# Designing an antibody against a Prevotellaceae DUF3887 domain-containing protein

Target (residues carry no prefix): MIELKHKKYIIGIVLFSALFMGCGQDHQARSLIKDFVKSDMSIEDFDILQWSDIQSAHFVSDSIIQVMRQRAVECRQVKPSTKYHQRTDDLKFIHVKYVTHKDTVKQTFYLDDAMTGIVSFKTD

Starting antibody Fv (heavy chain H:, light chain L:, each numbered sequentially): VH: EVQLVESGGGLIQPGGSLRLSCAASGLTLSKYQISWVRQAPGKGLEWVSVLVTSGSTYYAGSVKGRFTISRDNSKNTLYLQMNSLRAEDTAVYYCARFDRSTGPDVWGQGTTVTVSS VL: DIQMTQSPSSLSASVGDRVTITCRASQSIGFNLNWYQQKPGKAPKLLIYAASLLFSGVPSRFSGSGSGTDFTLTISSLQPEDFATYYCQQLLSSTSWTFGPGTKVDIK

Modelled complex:
Amino acid sequence: MIELKHKKYIIGIVLFSALFMGCGQDHQARSLIKDFVKSDMSIEDFDILQWSDIQSAHFVSDSIIQVMRQRAVECRQVKPSTKYHQRTDDLKFIHVKYVTHKDTVKQTFYLDDAMTGIVSFKTD
Amino acid sequence: EVQLVESGGGLIQPGGSLRLSCAASGLTLSKYQISWVRQAPGKGLEWVSVLVTSGSTYYAGSVKGRFTISRDNSKNTLYLQMNSLRAEDTAVYYCARFDRSTGPDVWGQGTTVTVSS
Amino acid sequence: DIQMTQSPSSLSASVGDRVTITCRASQSIGFNLNWYQQKPGKAPKLLIYAASLLFSGVPSRFSGSGSGTDFTLTISSLQPEDFATYYCQQLLSSTSWTFGPGTKVDIK
């Protein structure tokens, strides 16, 4: 009885850990982006139409990140005071398509390699 | 002075194997993303492979499964193991450093690989 | 994949001429574009990064412009040492570099 319950816990822990690692990273990245769109871009109402798979970006230079951040301010997509996460050498990126009122928006978001914060974004 | 020097090129028959080396001086290879780029005779530049600072490797579709990029930190040397070589692999092979600020800023002089019967 | 094209494929010009080379990306790459010079038998050299920024040691007669899909490399007054092939390269793609096919500049 106890050994059977322990085996079920071990199986459940392994399956949960595998699911948590895969689903957790996608969910974490998507949640960070939705929070950024809501808070930093001040878009309260939007509906996600599509997410891409999460991919690695190896060739995004510091100067390109600075250009993306500056462009976002120039286009009034974010405030000049917007805080971004510090970059890592490698980045993760994800494409998102969402709708606001009448407008469909396509954007690419770059995150640190561990997907703990938004490093930059661009409108496609 | 920062230098990358490729070696190990030569003449090989189709189906053969060859290992290229890229020796670095004036920089620590493990601190940079380093790529292999090739140029077929009379043709443009084609990216082949990258080894990133985390140790992950990525390949162009035309070489995936046949080529392996690796690094020996003690020798400060990057390698490209090329297996199942084909005539279309004939090219000058360069290694190039990706600088985080500017991109690919340091290139070696290249080593020539000829795959011919 | 992001495809890169260049125009013209080759040109002939005299010393002192203004030379303009264009590069087009199949989708927007923002400012993620580099320009390289390659002389026969030599490795490529970085000229311009982030579409318009001059790399260290590159003469000021070289300039880059553009964003999105359309980019231009300009040599304001061609010098004899500028005989070369020029490549654009996109750096936006996740795991690869894509080069344009090149523009050969011959001296008349």

All structures and outcomes here come from modelling, and none has been verified by experiment.

## The edge of the target helix

H:Ser101, in CDR-H3, hydrogen-bonds through its backbone to Ser63. Before isoleucine in place of H:Ser101 goes on the order sheet, does it hurt binding? Yes, predicted binding suffers. The complex cannot be placed with confidence, so the cause is unclear, though a branched side chain may crowd this turn. The starting design remains the template, the best design so far.

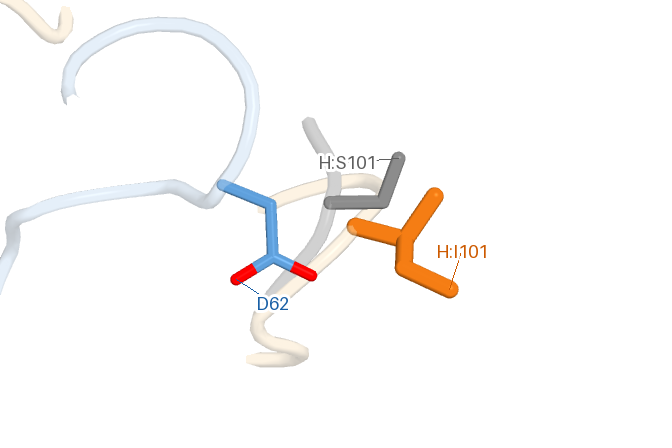
Isoleucine in place of H:Ser101 near Asp62, with the old side chain gray, the new one orange and target residues blue. Dashes in these pictures mark polar contacts in a single prediction; the text counts only contacts that most of the models share.

## The light chain facing Ile64 and Phe93

L:Asn32, in CDR-L1, rests against Ile64. Suppose arginine took its place: would the antibody become a poorer binder? Yes, a poorer one is predicted. No reliable pose emerges, but a long, positive side chain may sit badly between hydrophobic Ile64 and positive Lys122.

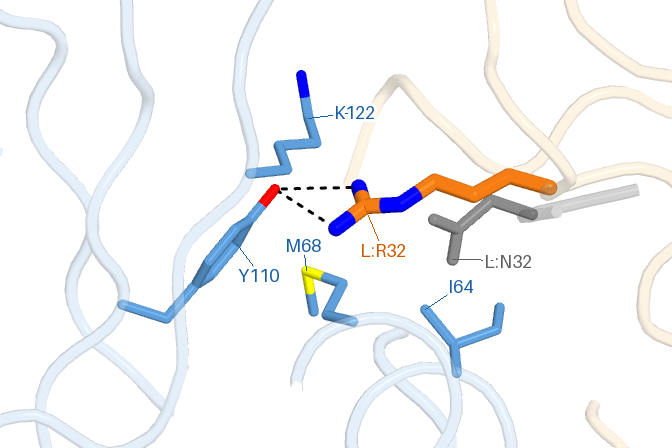
Arginine in place of L:Asn32, with Ile64, Met68, Tyr110 and Lys122.

Would glutamine in place of L:Asn32, at that same Ile64 contact, bind more weakly than the template, or more strongly? More strongly, the model suggests. Glutamine still leans on Ile64, and its extra methylene may improve the fit without adding charge. This variant becomes the template.

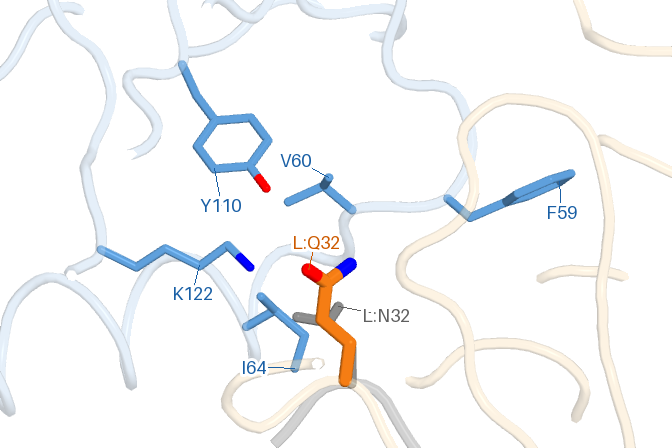
Glutamine in place of L:Asn32, with Phe59, Val60, Ile64, Tyr110 and Lys122.

L:Gln32 touches Ile64, while L:Ser94 in CDR-L3 touches Phe93. Does ordering glycine in place of L:Gln32 together with glutamate in place of L:Ser94 hurt binding? Yes, computed binding falls. The pose is uncertain, and neither replacement can be blamed separately. Glycine removes a packing side chain, while glutamate may put charge against an aromatic ring.

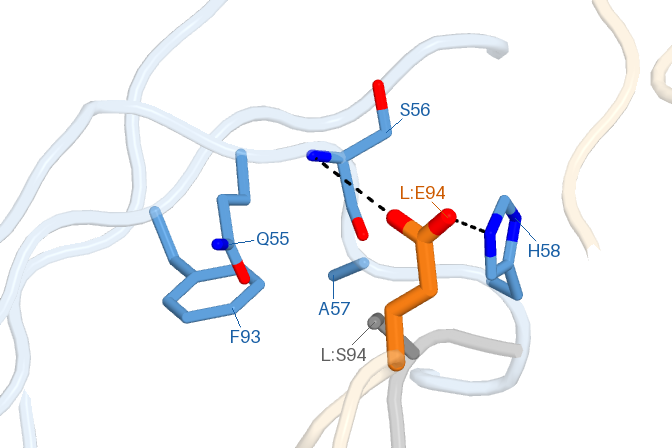
Glutamate in place of L:Ser94, with Gln55, Ser56, Ala57, His58 and Phe93.

L:Ser93, in CDR-L3, only grazes Phe59. With aspartate there, would binding be poorer? No, it is predicted to be better. L:Asp93 forms backbone hydrogen bonds with His58 and Phe59, packs against Phe93 and Tyr110, and hydrogen-bonds to Tyr110. H:Ser101 gains a backbone bond to Ser63, although L:Leu91 leaves Phe59. A better-seated loop may explain the gain, and the template takes up the aspartate.

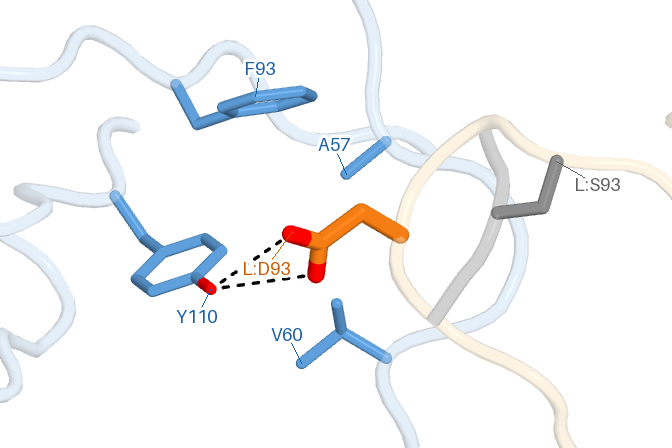
Aspartate in place of L:Ser93, with Ala57, Val60, Phe93 and Tyr110, the old binder overlaid on the new pose.

## The heavy chain facing Phe59 and Asp89

H:Phe98, in CDR-H3, lies against Phe59. Would tyrosine in its place weaken or strengthen binding? The prediction is much weaker binding. Tyrosine keeps the packing and hydrogen-bonds to the backbone of Phe59 and Ser61, but L:Asp93 loses its bond to His58. Accommodating the hydroxyl may disturb a snug fit.

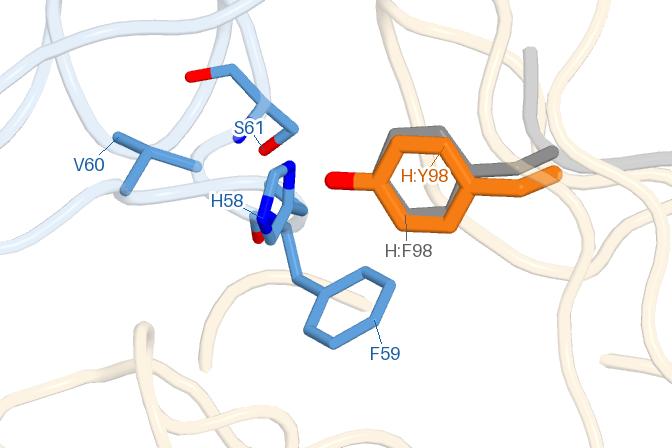
Tyrosine in place of H:Phe98, with His58, Phe59, Val60 and Ser61.

H:Arg100, in CDR-H3, forms salt bridges with Asp62 and Asp89, bonds to the Asp62 backbone, and lies against like-charged Arg87. Would ordering histidine instead harm binding? Yes, severely, according to the model. Histidine keeps the backbone bond and hydrogen-bonds to Asp89, but both salt bridges vanish, and H:Ser101 and L:Asp93 lose contacts. Bridging two acids apparently outweighs any repulsion from Arg87.

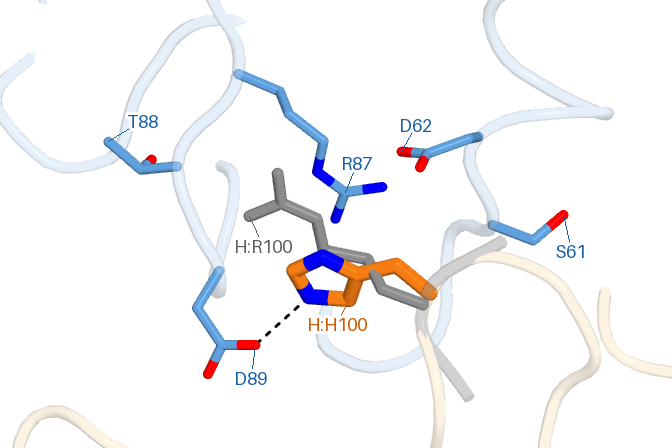
Histidine in place of H:Arg100, with Ser61, Asp62, Arg87, Thr88 and Asp89.

H:Thr53, in CDR-H2, scarcely reaches Asp89. Suppose tyrosine stood there: would the antibody bind less well? No, better binding is expected. The ring packs against Asp89 and Asp90, probably covering loop surface that threonine is too short to use. This replacement joins the template.

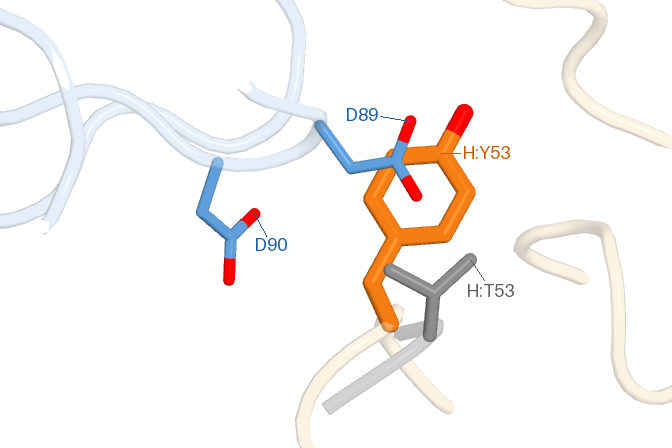
Tyrosine in place of H:Thr53, with Asp89 and Asp90.

## Around Lys122

L:Leu92, in CDR-L3, brushes Lys122. Would aspartate in its place bind more weakly or more strongly? Probably neither, as the predictions are roughly equal. A salt bridge to Lys122 forms, but may only repay the cost of drawing both charges out of water. The template keeps leucine.

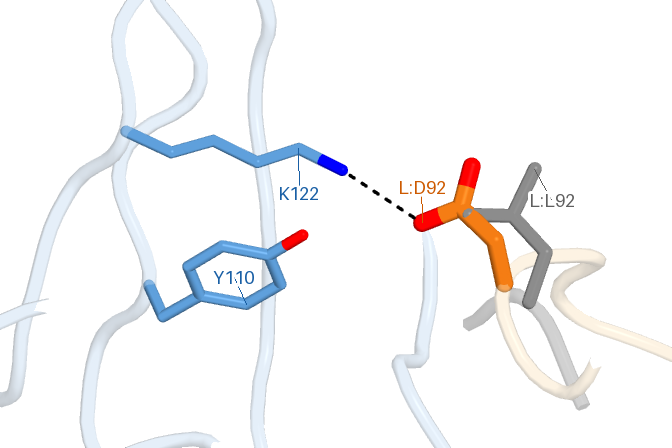
Aspartate in place of L:Leu92, with Tyr110 and Lys122.

In the template as now modelled, L:Leu92 brushes Lys122 and L:Asp93 only skims Phe59. Does ordering aspartate in place of L:Leu92 along with leucine in place of L:Asp93 hurt binding? No, the pair is predicted to help. L:Asp92 makes its salt bridge, L:Leu93 hardly touches Phe59, and L:Gln32 gains hydrogen bonds to Tyr110 and Lys122. Since L:Asp92 alone is neutral, leucine seems to matter in this pairing, perhaps by avoiding adjacent negative charges. Both enter the template.

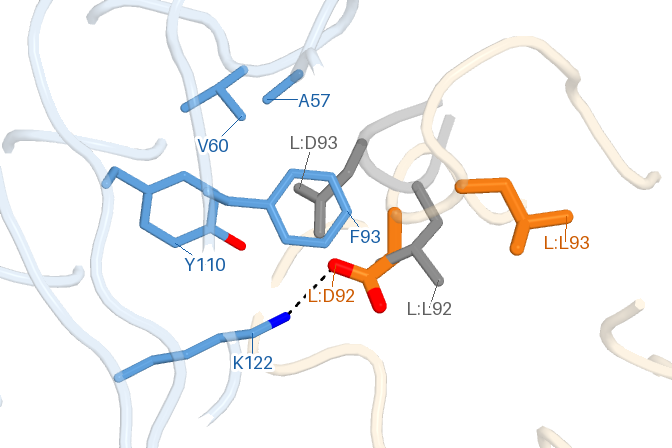
Aspartate in place of L:Leu92 and leucine in place of L:Asp93, with Ala57, Val60, Phe93, Tyr110 and Lys122.

L:Gly30, in CDR-L1, makes only glancing contact with Lys122. If it were threonine, would the binder be poorer? Yes, in the model it is. Threonine packs against Lys122 and hydrogen-bonds to it, while L:Gln32 loses its bonds to Tyr110 and Lys122. The new contact seems to displace a better arrangement.

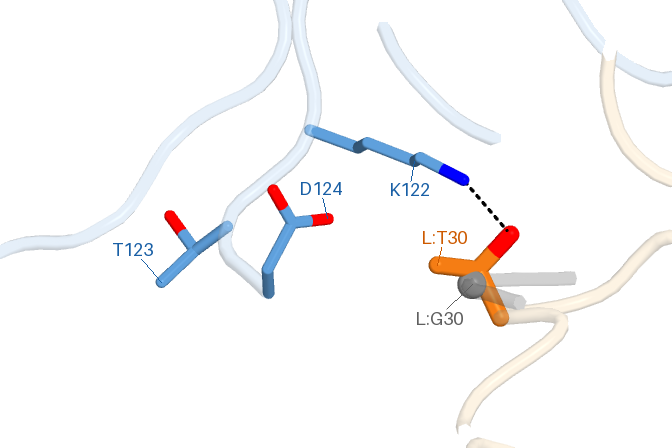
Threonine in place of L:Gly30, with Lys122, Thr123 and Asp124.

## The His58 loop and the helix beyond it

H:Gln33, in CDR-H1, hydrogen-bonds to the backbone of His58. Would glutamate in its place give weaker or stronger binding? Far weaker, the model predicts. Glutamate hydrogen-bonds to His58 and packs against Phe59, but the bond to the backbone goes, as do bonds from H:Ser101 and L:Gln32. A carboxylate cannot donate a hydrogen bond as an amide can, and nearby Asp90 may repel it.

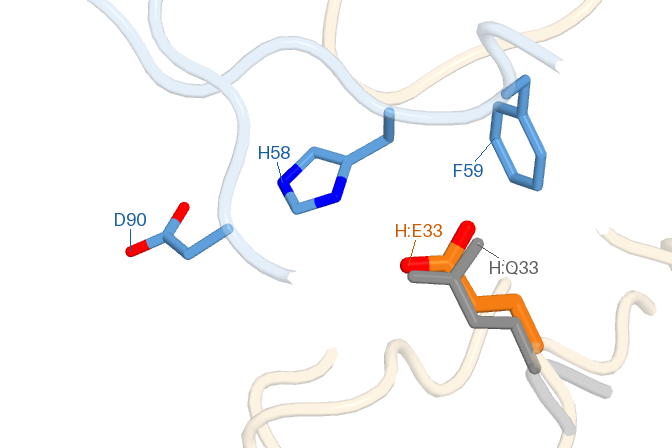
Glutamate in place of H:Gln33, with His58, Phe59 and Asp90.

H:Thr102, in CDR-H3, sits just within reach of Ser61. Before histidine is ordered in its place, does it hurt binding? No, the predicted effect is essentially neutral. Histidine is equally peripheral, which may explain the tolerance, although H:Ser101 loses a backbone bond to Ser63. Threonine stays.

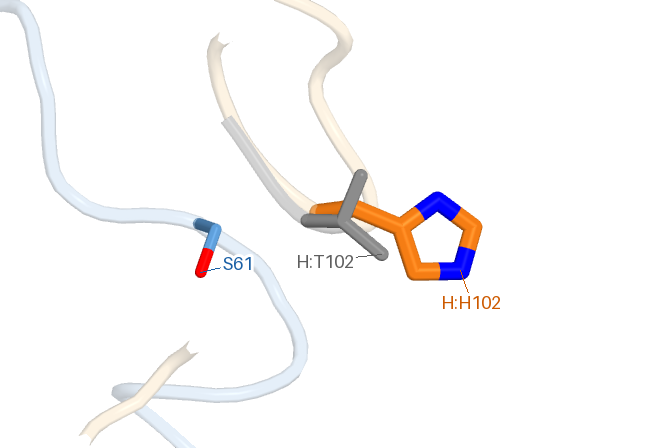
Histidine in place of H:Thr102, with Ser61.

L:Ala50, in CDR-L2, nestles against Ile64. Suppose valine were present instead: would the binder be poorer? Yes, much poorer by prediction. Valine touches Ser63, Ile64 and Val67, but the L:Gln32 hydrogen bonds and the L:Asp92 salt bridge disappear. The extra bulk probably shifts the light chain against the helix, pulling it off Lys122.

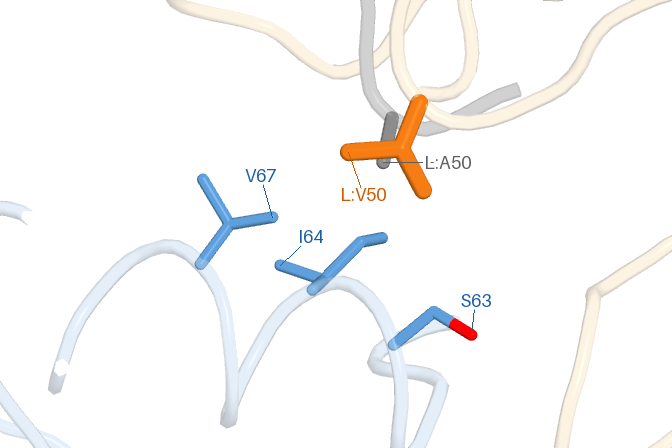
Valine in place of L:Ala50, with Ser63, Ile64 and Val67.

H:Tyr58, in CDR-H2, both packs against the target's His58 and hydrogen-bonds to it. Would a lysine variant bind more weakly or more strongly? Much more weakly, in the computed comparison. Lysine scarcely meets His58, and the bonds from L:Gln32 to Lys122 and L:Ser94 to the Ser56 backbone are lost. A flexible chain seems a poor substitute for a flat ring and its hydroxyl.

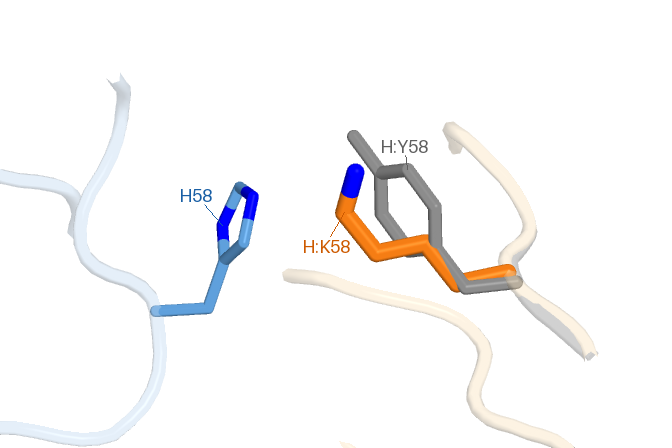
Lysine in place of H:Tyr58, with the target's His58.

H:Gln33 still holds the His58 backbone. Would ordering leucine in its place damage binding? Yes, predicted binding suffers greatly. Leucine packs against His58 and Phe59 but cannot make that hydrogen bond, and H:Tyr58 and L:Gln32 lose bonds to His58 and Lys122, respectively. Together with the glutamate result, this suggests a need for a neutral hydrogen-bond donor.

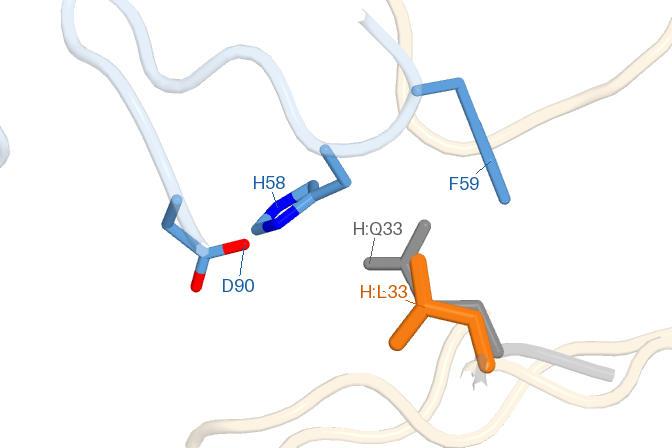
Leucine in place of H:Gln33, with His58, Phe59 and Asp90.

H:Thr102 skirts Ser61, and L:Phe31 in CDR-L1 lies against Val67 and Arg71. Given histidine in place of H:Thr102 and tyrosine in place of L:Phe31, would the binder be poorer? Yes, a poorer one is expected. Histidine remains peripheral, while tyrosine keeps the packing and adds a hydrogen bond to Arg71. H:Ser101 loses a backbone bond to Ser63, and L:Gln32 lets go of Lys122. Histidine alone is neutral, so tyrosine is the likelier cause, though it is never tested separately.

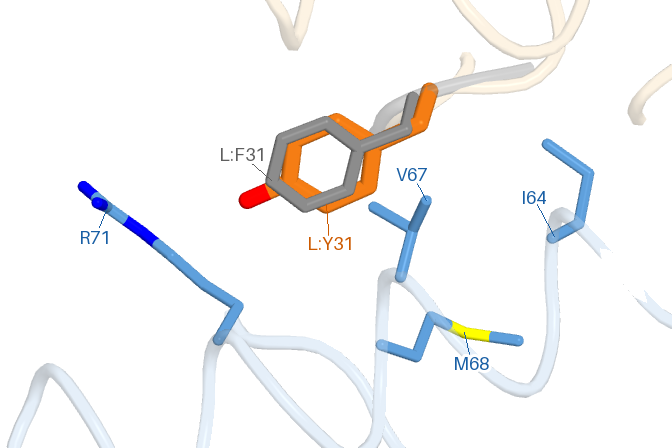
Tyrosine in place of L:Phe31, with Ile64, Val67, Met68 and Arg71.

## The interface as a whole

The best design carries H:Tyr53, L:Gln32, L:Asp92 and L:Leu93. Its interface is modelled with confidence, and it is predicted to bind far better than the starting antibody.

Final sequence: VH: EVQLVESGGGLIQPGGSLRLSCAASGLTLSKYQISWVRQAPGKGLEWVSVLVYSGSTYYAGSVKGRFTISRDNSKNTLYLQMNSLRAEDTAVYYCARFDRSTGPDVWGQGTTVTVSS VL: DIQMTQSPSSLSASVGDRVTITCRASQSIGFQLNWYQQKPGKAPKLLIYAASLLFSGVPSRFSGSGSGTDFTLTISSLQPEDFATYYCQQLDLSTSWTFGPGTKVDIK

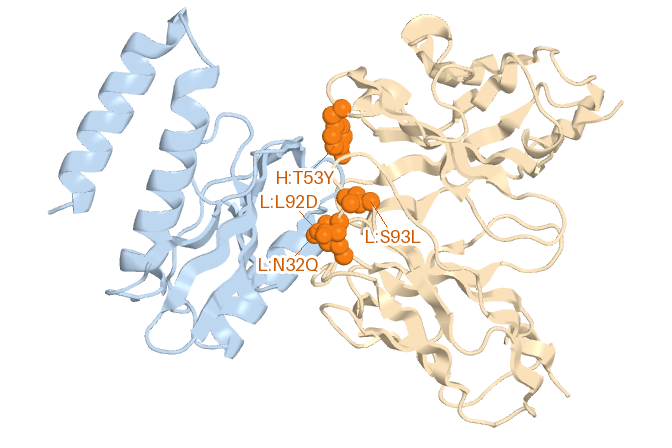
The final complex, with the target pale blue, the binder pale orange and side chains that differ from the start as orange spheres.

At His58 and Phe59, the predictions favor an amide at H:33, tyrosine at H:58 and phenylalanine at H:98, with H:Val50, H:Val52, L:Leu91 and L:Trp97 packing around them. At Asp62 and Asp89, they favor arginine at H:100 to span both acids, small H:Ser101 next to it, and tyrosine at H:53 covering Asp89.

Along the helix, the predictions prefer alanine at L:50 against Ile64 and phenylalanine at L:31 against Val67 and Arg71. Glutamine at L:32 links Ile64 to Tyr110 and Lys122, supported by the pairing of L:Asp92 with L:Leu93.

The predictions disfavor bulk at L:30, L:50 and H:101, arginine at L:32, a hydroxyl on H:Phe98, and loss of the amide at H:33, the ring at H:58 or the charge at H:100. An added contact tends to be a poor trade when it disrupts existing bonds to His58 or Lys122.